Engineer: The target is a cytidylate kinase-like family protein from Chloroflexota, possibly a single domain of it: MNYSFLKRFEINITIGGQVCSGGIEIGQRVSSEINKPNFSRIMLRKLARKLGTDVHGVVRKERSFSSFGVRIANKLESLVSEGSLYGFHNDSGMFWNIPELREASVKKLPGQISDAEYIEAFFSIGNEQTSSEGSVIIKRGGCLNMKNQSNVFHVGVFAPREKRIIKMASRLNVGVGEAKALLEKFDAERRAWFRKIADTEPEDQNLYDLVIESDNIFNEDKYVRKIITAIAQ

The starting design is an 83-residue minibinder: DDEELEELYEEAKKLVKKIRKEKNKDVDREDIINFLMKVARGYINSEKGLKVFFKILEKLTNKELKEILFEWYLEAEEILDLP

Folding the sequences together gives this model.
């Protein structure tokens, strides 16, 4: 056991920054090396539970803050909801008191979640003390909803736009032209979300205790070591 | 659930690759609709509702179907937090 400077044994780390900057890979490696769980999916599930929806509903709600067309997604969601109202509801009220049906019987669709409900739930899950056990939060806006917690270290990962385009093309197996368009879309969605939630930008360096400017987003080793060195001090 | 999502994600990934190789031939339409019906079973509990949803998908253009598939694929990748 070597907990350099004892003040580190309940450390939480958030990994934010830009889309396709290597932050996912860096955060997963940091989680493994310091033996702290990756809490990102758990935070997403907690948010879904608080909002009465599922993880898809949360992600669709988060994307709805952007002006980019959710026309197809909203249309499909509306058609599914219409089908629910028309064909799925065998309504003697909630008279089926079977535990499995009770647990699954109330799901909100993204259009039924107000912006205020989402924002309140988002900050609520960040304020819960379960994160004090030590964790790594990759994406999910941990730099916003865990901002005022002690024992949290915020990392922002950034890279040049040209390298982020190459990363996007590789991840999704698409051409450079399509990767550029997708990156512009995701950047716009992320900025709209940050502006809506906290009136800030993901590029605001005041959000982070450590800023990583990645020049080689395909080799995370030196950036992982930089983070571990910083939290060990 | 995460296991079901991962299985659906791998199926969607194969469809996306196939669509990009085959230069938008109409044969992709049935595969996309069948996939989206699998996704719909997570939301729609009745055969009557599934029938209505299938008829709605049949009214969409091939472009719209491909866009829905691709948006679902991107959504699933974000949820699964894959490198």
């Amino acid at each position: 056991m070597n907990y350099s400077f004892l003040k580190r044994f309940e450390i939480n780390i958030t990994i934010g920054g830009q889309v396709c900057s290597g932050g996912i890979e860096i955060g997963q490696r940091v989680s493994s090396e310091i033996n702290k769980p990756n809490f990102s999916r758990i935070m997403l599930r907690k948010l879904a539970r608080k909002l009465g929806t599922d993880v898809h509903g949360v992600v669709r709600k988060e994307r709805s803050f952007s002006s980019f067309g959710v026309r197809i997604a909203n249309k499909l969601e509306s058609l599914v909801s219409e089908g629910s109202l028309y064909g799925f509801h065998n309504d003697s009220g909630m008279f089926w008191n079977i535990p499995e049906l009770r647990e699954a019987s109330v799901k909100k669709l993204p259009g039924q979640i107000s912006d205020a409900e989402y924002i309140e739930a988002f900050f609520s899950i960040g304020n819960e003390q379960t994160s004090s056990e030590g964790s790594v939060i990759i994406k999910r806006g941990g730099c916003l909803n865990m901002k005022n917690q002690s024992n949290v270290f915020h990392v922002g990962v950034f890279a040049p736009r040209e390298k982020r385009i190459i990363k996007m093309a590789s991840r999704l197996n698409v051409g450079v032209g399509e990767a550029k368009a997708l990156l512009e879309k995701f950047d716009a969605e992320r900025r709209a979300w940050f502006r809506k939630i906290a009136d800030t930008e993901p590029e605001d360096q005041n959000l982070y205790d450590l800023v990583i400017e990645s020049d080689n987003i395909f080799n995370e080793d030196k950036y992982v070591r930089k983070i571990i060195t910083a939290i060990a001090q | 659930d995460d296991e079901e999502l991962e299985e659906l994600y791998e199926e969607a990934k194969k469809l996306v690759k196939k669509i990009r190789k085959e230069k938008n031939k109409d044969v992709d339409r049935e595969d996309i609709i069948n996939f989206l019906m699998k996704v719909a079973r997570g939301y729609i509990n009745s055969e009557k509702g599934l029938k209505v949803f299938f008829k709605i998908l049949e009214k969409l253009t091939n472009k719209e179907l491909k866009e829905i598939l691709f948006e679902w694929y991107l959504e699933a990748e974000e949820i699964l937090d894959l490198p």

Where do they meet?

Analyst: Mainly along the binder's fourth helix. Its Phe70, Leu74 and Ile79 rest against nonpolar target residues, including Leu182, Phe186 and Val59, while its acidic side chains pair with the target's Arg60, Arg63, Lys139, Arg171 and Lys185. All structures and binding effects here are computed predictions, with no laboratory measurement behind them.

Engineer: Does Y43T show enhanced predicted affinity over the starting design?

Analyst: No, predicted affinity is comparable. Tyr43, in the binder's second helix, hydrogen-bonds to target Asp54. The shorter threonine loses that bond and only brushes target Ala104, Ser105 and Leu109. A new backbone hydrogen bond from binder Asn45 to target Ala104 may compensate. The start remains the incumbent.

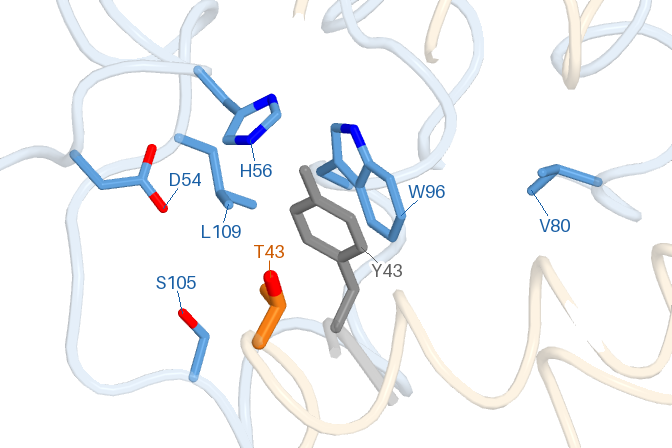
Y43T, with the old side chain gray, the new one orange and target residues, including Asp54, Ser105 and Leu109, blue. In every panel, a dashed line is a polar contact in that particular model; the text goes by what most predictions agree on, which may be fewer bonds.

Engineer: What is the impact of S46W/L60E on computed binding strength?

Analyst: Predicted strength drops sharply, and the design has no reliable placement, so it is dropped. Neither binder loop residue had a steady target contact to lose. The added bulk or charge might disturb the binder's own shape, but the contacts offer no explanation.

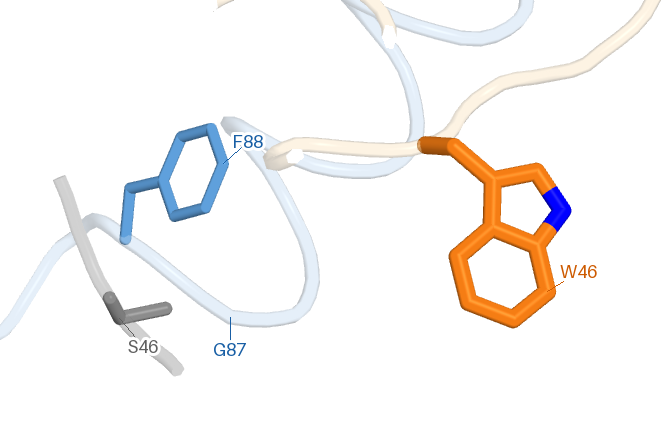
S46W overlaid on the earlier design's pose, with target Gly87 and Phe88.

Engineer: Is K17E/I68Q predicted to bind less well than the incumbent?

Analyst: Yes, far weaker binding is predicted, with no trustworthy pose. Binder Lys17, in the first helix, only grazed target Asn173, and binder Ile68, in the fourth, grazed target Leu76. Either the charge reversal or the loss of a nonpolar side chain could be responsible.

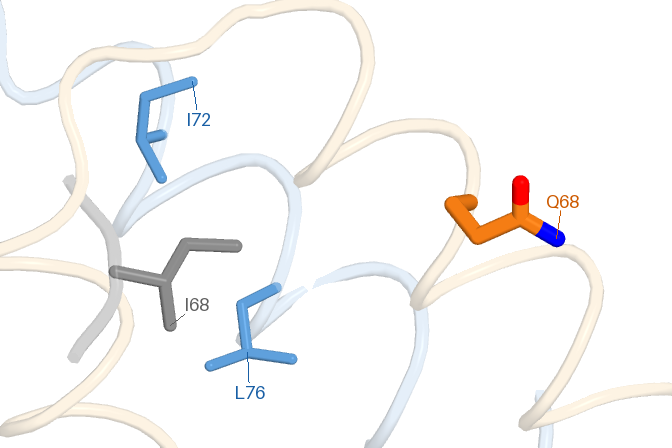
I68Q superimposed on the earlier design's pose, with target Ile72 and Leu76.

Engineer: Is L74I/E75D modelled as a tighter or a looser binder?

Analyst: Tighter, by prediction, and it becomes the incumbent. In the fourth helix, binder Ile74 keeps leucine's contacts with target Leu172 and Phe186 and adds Arg63. Binder Glu75 formed a salt bridge with target Arg60 and a hydrogen bond to His56. The shorter Asp75 bridges both Arg60 and Arg63 and lies against His56 and Val59. Elsewhere, binder Glu64 pairs with target Lys75, while binder Glu78 loses target Arg140. This design alone cannot divide the credit.

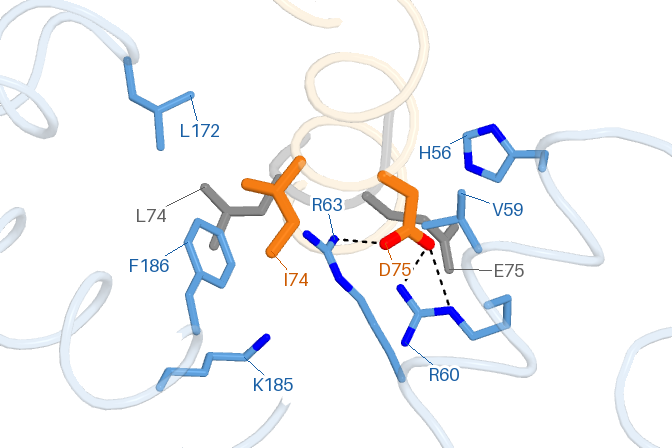
L74I/E75D among target His56, Val59, Arg60, Arg63, Leu172 and Phe186.

Engineer: Does E64W improve predicted affinity over the incumbent?

Analyst: No, computed affinity is greatly diminished, and the pose becomes uncertain. Binder Glu64, in the fourth helix, lay against target Lys75 and formed a salt bridge with it. Tryptophan removes the charge and adds a large ring, and either could unsettle that contact.

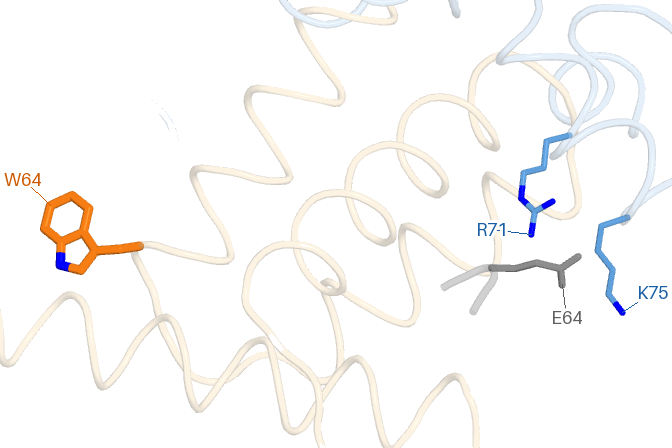
E64W placed on the earlier design's pose, with target Arg71 and Lys75.

Engineer: How does I74L affect modelled binding strength?

Analyst: Predicted strength increases, making this the incumbent. The restored leucine holds target Phe186 but loses isoleucine's contacts with Arg63 and Leu172, so contacts don't explain the gain. Leucine's greater preference for helices might. This design differs from the start only by E75D, which isolates that mutation as favorable.

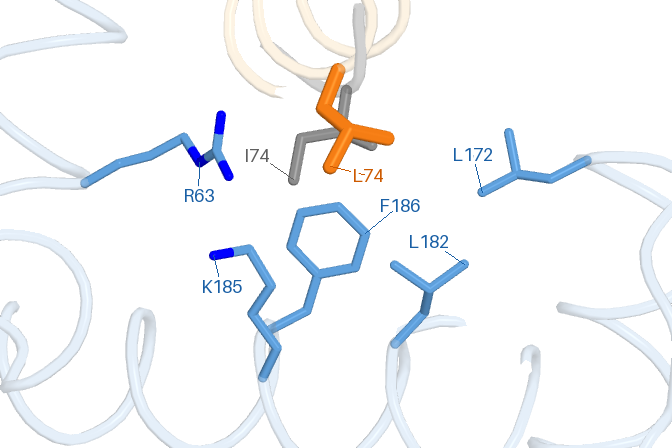
I74L with target Arg63, Leu172, Leu182, Lys185 and Phe186.

Engineer: Is N45R/D75E expected to bind less well?

Analyst: Yes, much weaker binding is expected. In a binder loop, Arg45 keeps asparagine's contacts with target Ala104 and Val106. Binder Glu75 retains the salt bridge to target Arg60 but loses Arg63 and His56, and binder Glu71 loses its bridge to Arg60. That fits aspartate being the better length, though the new arginine may share the blame.

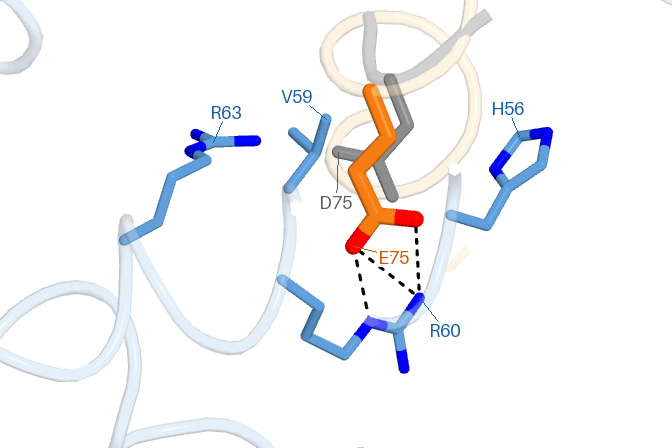
D75E with target His56, Val59, Arg60 and Arg63.

Engineer: Relative to the incumbent, is Y43T/A76S predicted to be tighter or looser?

Analyst: Far looser in the prediction, with a shifted pose. Binder Thr43 keeps the backbone bonds to target Ser105 and Val106 but gives up tyrosine's contacts with Asp54 and Lys107. In the fourth helix, binder Ala76 had skimmed target His56, and serine makes no steady contact. Serine may weaken the helix. Y43T was neutral earlier, but in a different background, so neither mutation is cleared.

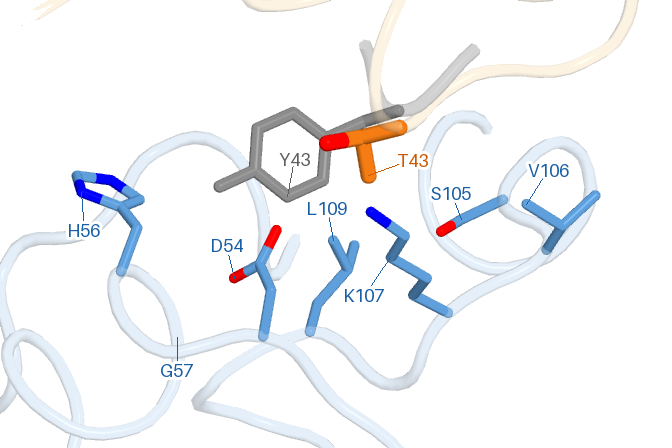
Y43T with target Asp54, Ser105, Val106 and Lys107.

Engineer: Does L60I/L80F enhance computed affinity?

Analyst: No, predicted affinity falls steeply, and no dependable pose emerges. Binder Leu60 only just reached target Leu79, while binder Leu80, late in the fourth helix, made a backbone hydrogen bond to target Arg41. Both replacements stay hydrophobic, so shape may matter, but the contacts don't identify a cause.

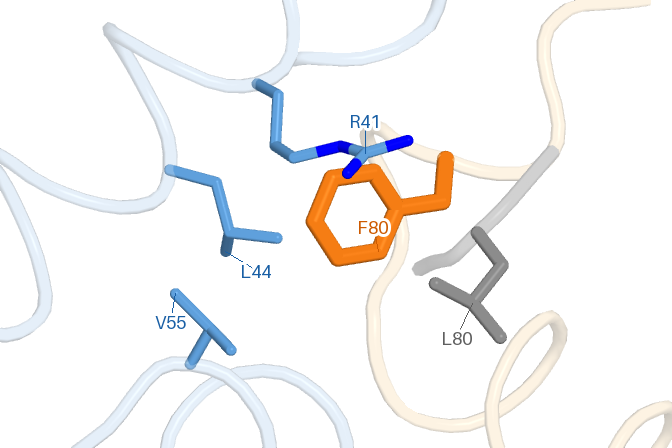
L80F overlaid on the earlier design's pose, with target Arg41, Leu44 and Val55.

Engineer: What does I79V do to predicted binding strength?

Analyst: Modelled strength is essentially unaffected, and the incumbent stays. Binder Ile79, in the fourth helix, nestles among target Leu44, Val55, His56 and Val59. Valine, one carbon smaller, loses His56 and a backbone bond to Arg41 but keeps the aliphatic neighbors, which seem sufficient.

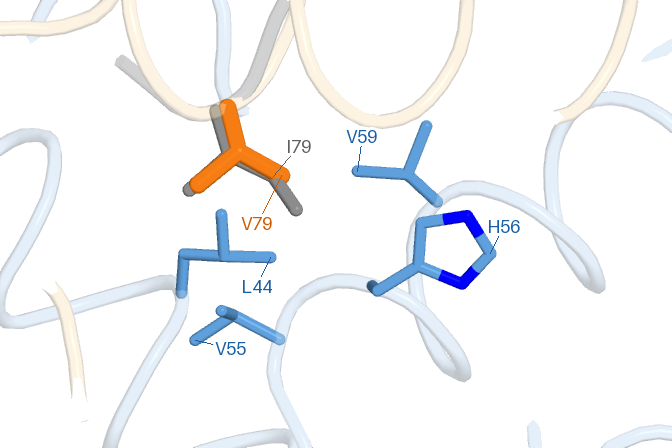
I79V among target Leu44, Val55, His56 and Val59.

Engineer: Is weaker binding predicted for I44V/D81A?

Analyst: No, comparable binding is predicted, so neither mutation is kept. Binder loop position 44 makes only glancing contact around target Leu101 and Ala104 with either side chain. Binder Ala81, ending the fourth helix, gives up aspartate's salt bridge to target Arg171, suggesting that this pair is dispensable.

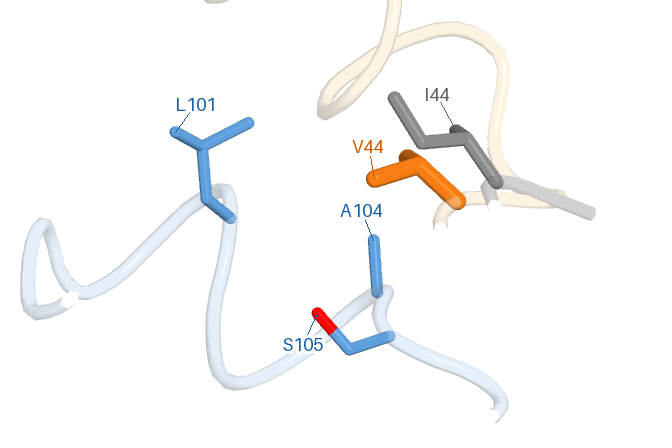
I44V with target Leu101, Ala104 and Ser105.

Engineer: Is V52I modelled as tighter or looser than the incumbent?

Analyst: Looser, as computed. In the binder's third helix, valine and isoleucine both touch target Glu100 and Leu101, so the extra carbon finds no new partner. Meanwhile, the binder's Leu82 and Pro83 lose contacts with target Arg41. The added bulk may nudge the binder out of position.

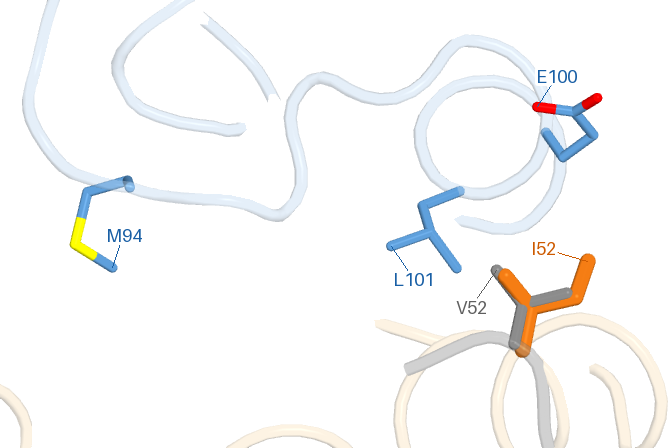
V52I with target Met94, Glu100 and Leu101.

Engineer: Does S46T show enhanced computed affinity?

Analyst: No, it is predicted to be comparable. Threonine's methyl group lets this binder loop position settle against target Ala104, which serine hardly reached. That small contact apparently adds little, and the incumbent stands.

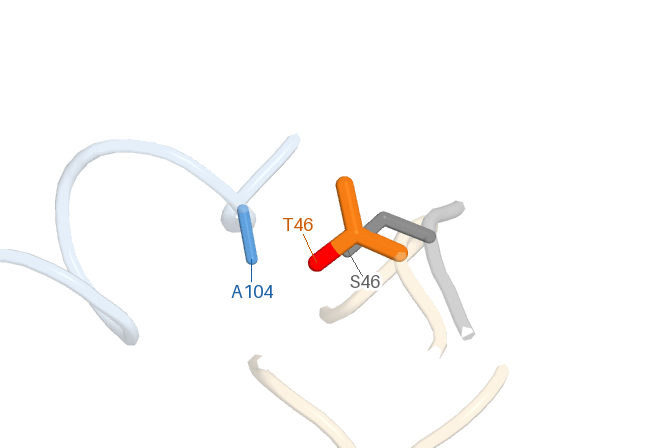
S46T beside target Ala104.

Engineer: What is the impact of E71D/D75W?

Analyst: Predicted binding strength decreases drastically, leaving no credible pose. Binder Glu71, in the fourth helix, bridged target Arg60, Arg63 and Lys185, and binder Asp75 shared the arginines. Shortening one acid and replacing the other with a bulky neutral ring plausibly dismantles this network, though their separate costs are unknown.

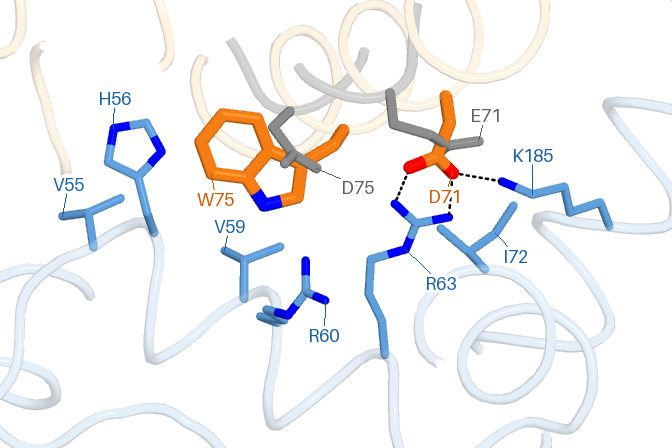
E71D/D75W with target His56, Val59, Arg60, Arg63 and Lys185.

Engineer: Would E77M be expected to bind less well?

Analyst: Yes, weaker binding is expected. In the fourth helix, methionine touches target Arg171 and Leu172 as binder Glu77 did, but cannot form its salt bridge to Arg171. Binder Leu80 and Leu82 also lose backbone bonds to target Arg41. The cost may come from the missing charge or the loosened tail.

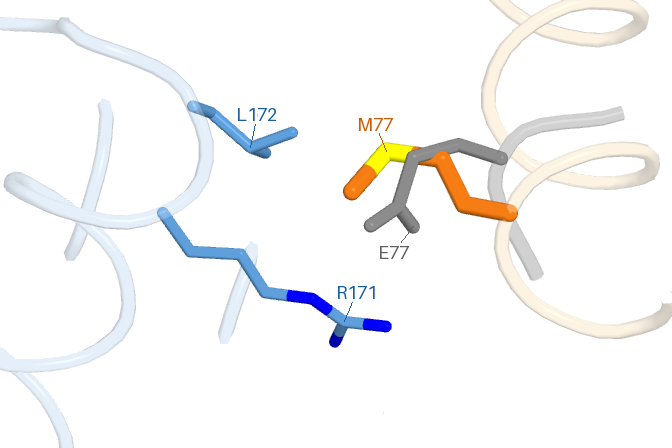
E77M with target Arg171 and Leu172.

Engineer: Is Y43Q/E71Q predicted to be tighter or looser?

Analyst: Looser in the model, and the pose moves. Binder Gln43 loses target Asp54 and Lys107, reaching Lys108's backbone and Leu109 instead. Binder Gln71 has glutamate's length without its charge, and only brushes target Arg60. Losing the bridges to Arg60, Arg63 and Lys185 is a plausible cause, but it isn't isolated.

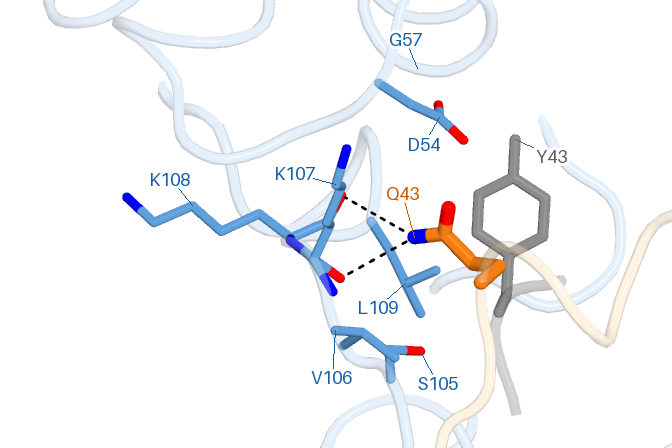
Y43Q with target Asp54, Lys107, Lys108 and Leu109.

Engineer: Does F53Y/L80F show enhanced modelled affinity over the incumbent?

Analyst: Yes, predicted affinity is enhanced, and both mutations are kept. In the third helix, binder Phe53 touched target Leu101, while Tyr53 also reaches Met94 and Trp96. Binder Leu36 and Val39 close against Met94 too. Binder Phe80 loses leucine's backbone bond to target Arg41, and binder Glu77 loses its bridge to Arg171, so that bridge is not indispensable. The broader nonpolar contact suggests Tyr53 helps, although neither mutation appears alone. L80F is evidently acceptable here, despite its earlier showing with L60I.

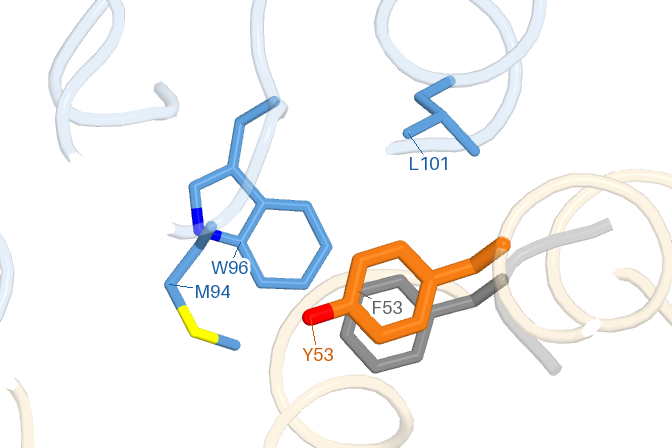
F53Y with target Met94, Trp96 and Leu101.

Engineer: Which design is best overall?

Analyst: That one, carrying F53Y/E75D/L80F. It has a confidently modelled interface and is predicted to bind far better than the start: DDEELEELYEEAKKLVKKIRKEKNKDVDREDIINFLMKVARGYINSEKGLKVYFKILEKLTNKELKEILFEWYLDAEEIFDLP

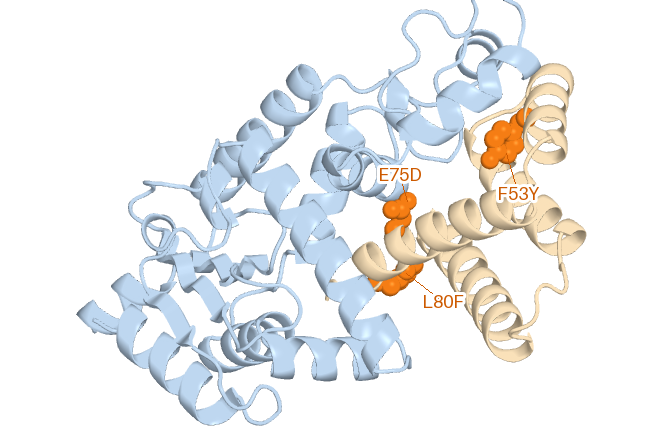
The final complex, with the target pale blue, the binder pale orange and side chains that differ from the start as orange spheres.

Engineer: What does this target want from a binder?

Analyst: The predictions favor a helix that combines well-placed acids with nonpolar side chains. Binder Asp75 and Glu71 engage target Arg60 and Arg63, with the short aspartate preferred at 75, and binder Glu64 pairs with target Lys75. Leucine is favored over isoleucine at binder position 74, against target Phe186, while isoleucine or valine at 79 suits target Leu44, Val55 and Val59. Binder Tyr53, supported by Leu36 and Val39, extends the interface onto the target's Met94, Trp96 and Leu101 patch.

They disfavor tryptophan at binder position 64, methionine at 77 and isoleucine at 52. Changes at binder positions 60 and 71 also warrant caution, though these come only in pairs. Small changes at 44, 46 and 81 appear tolerated but bring no predicted gain.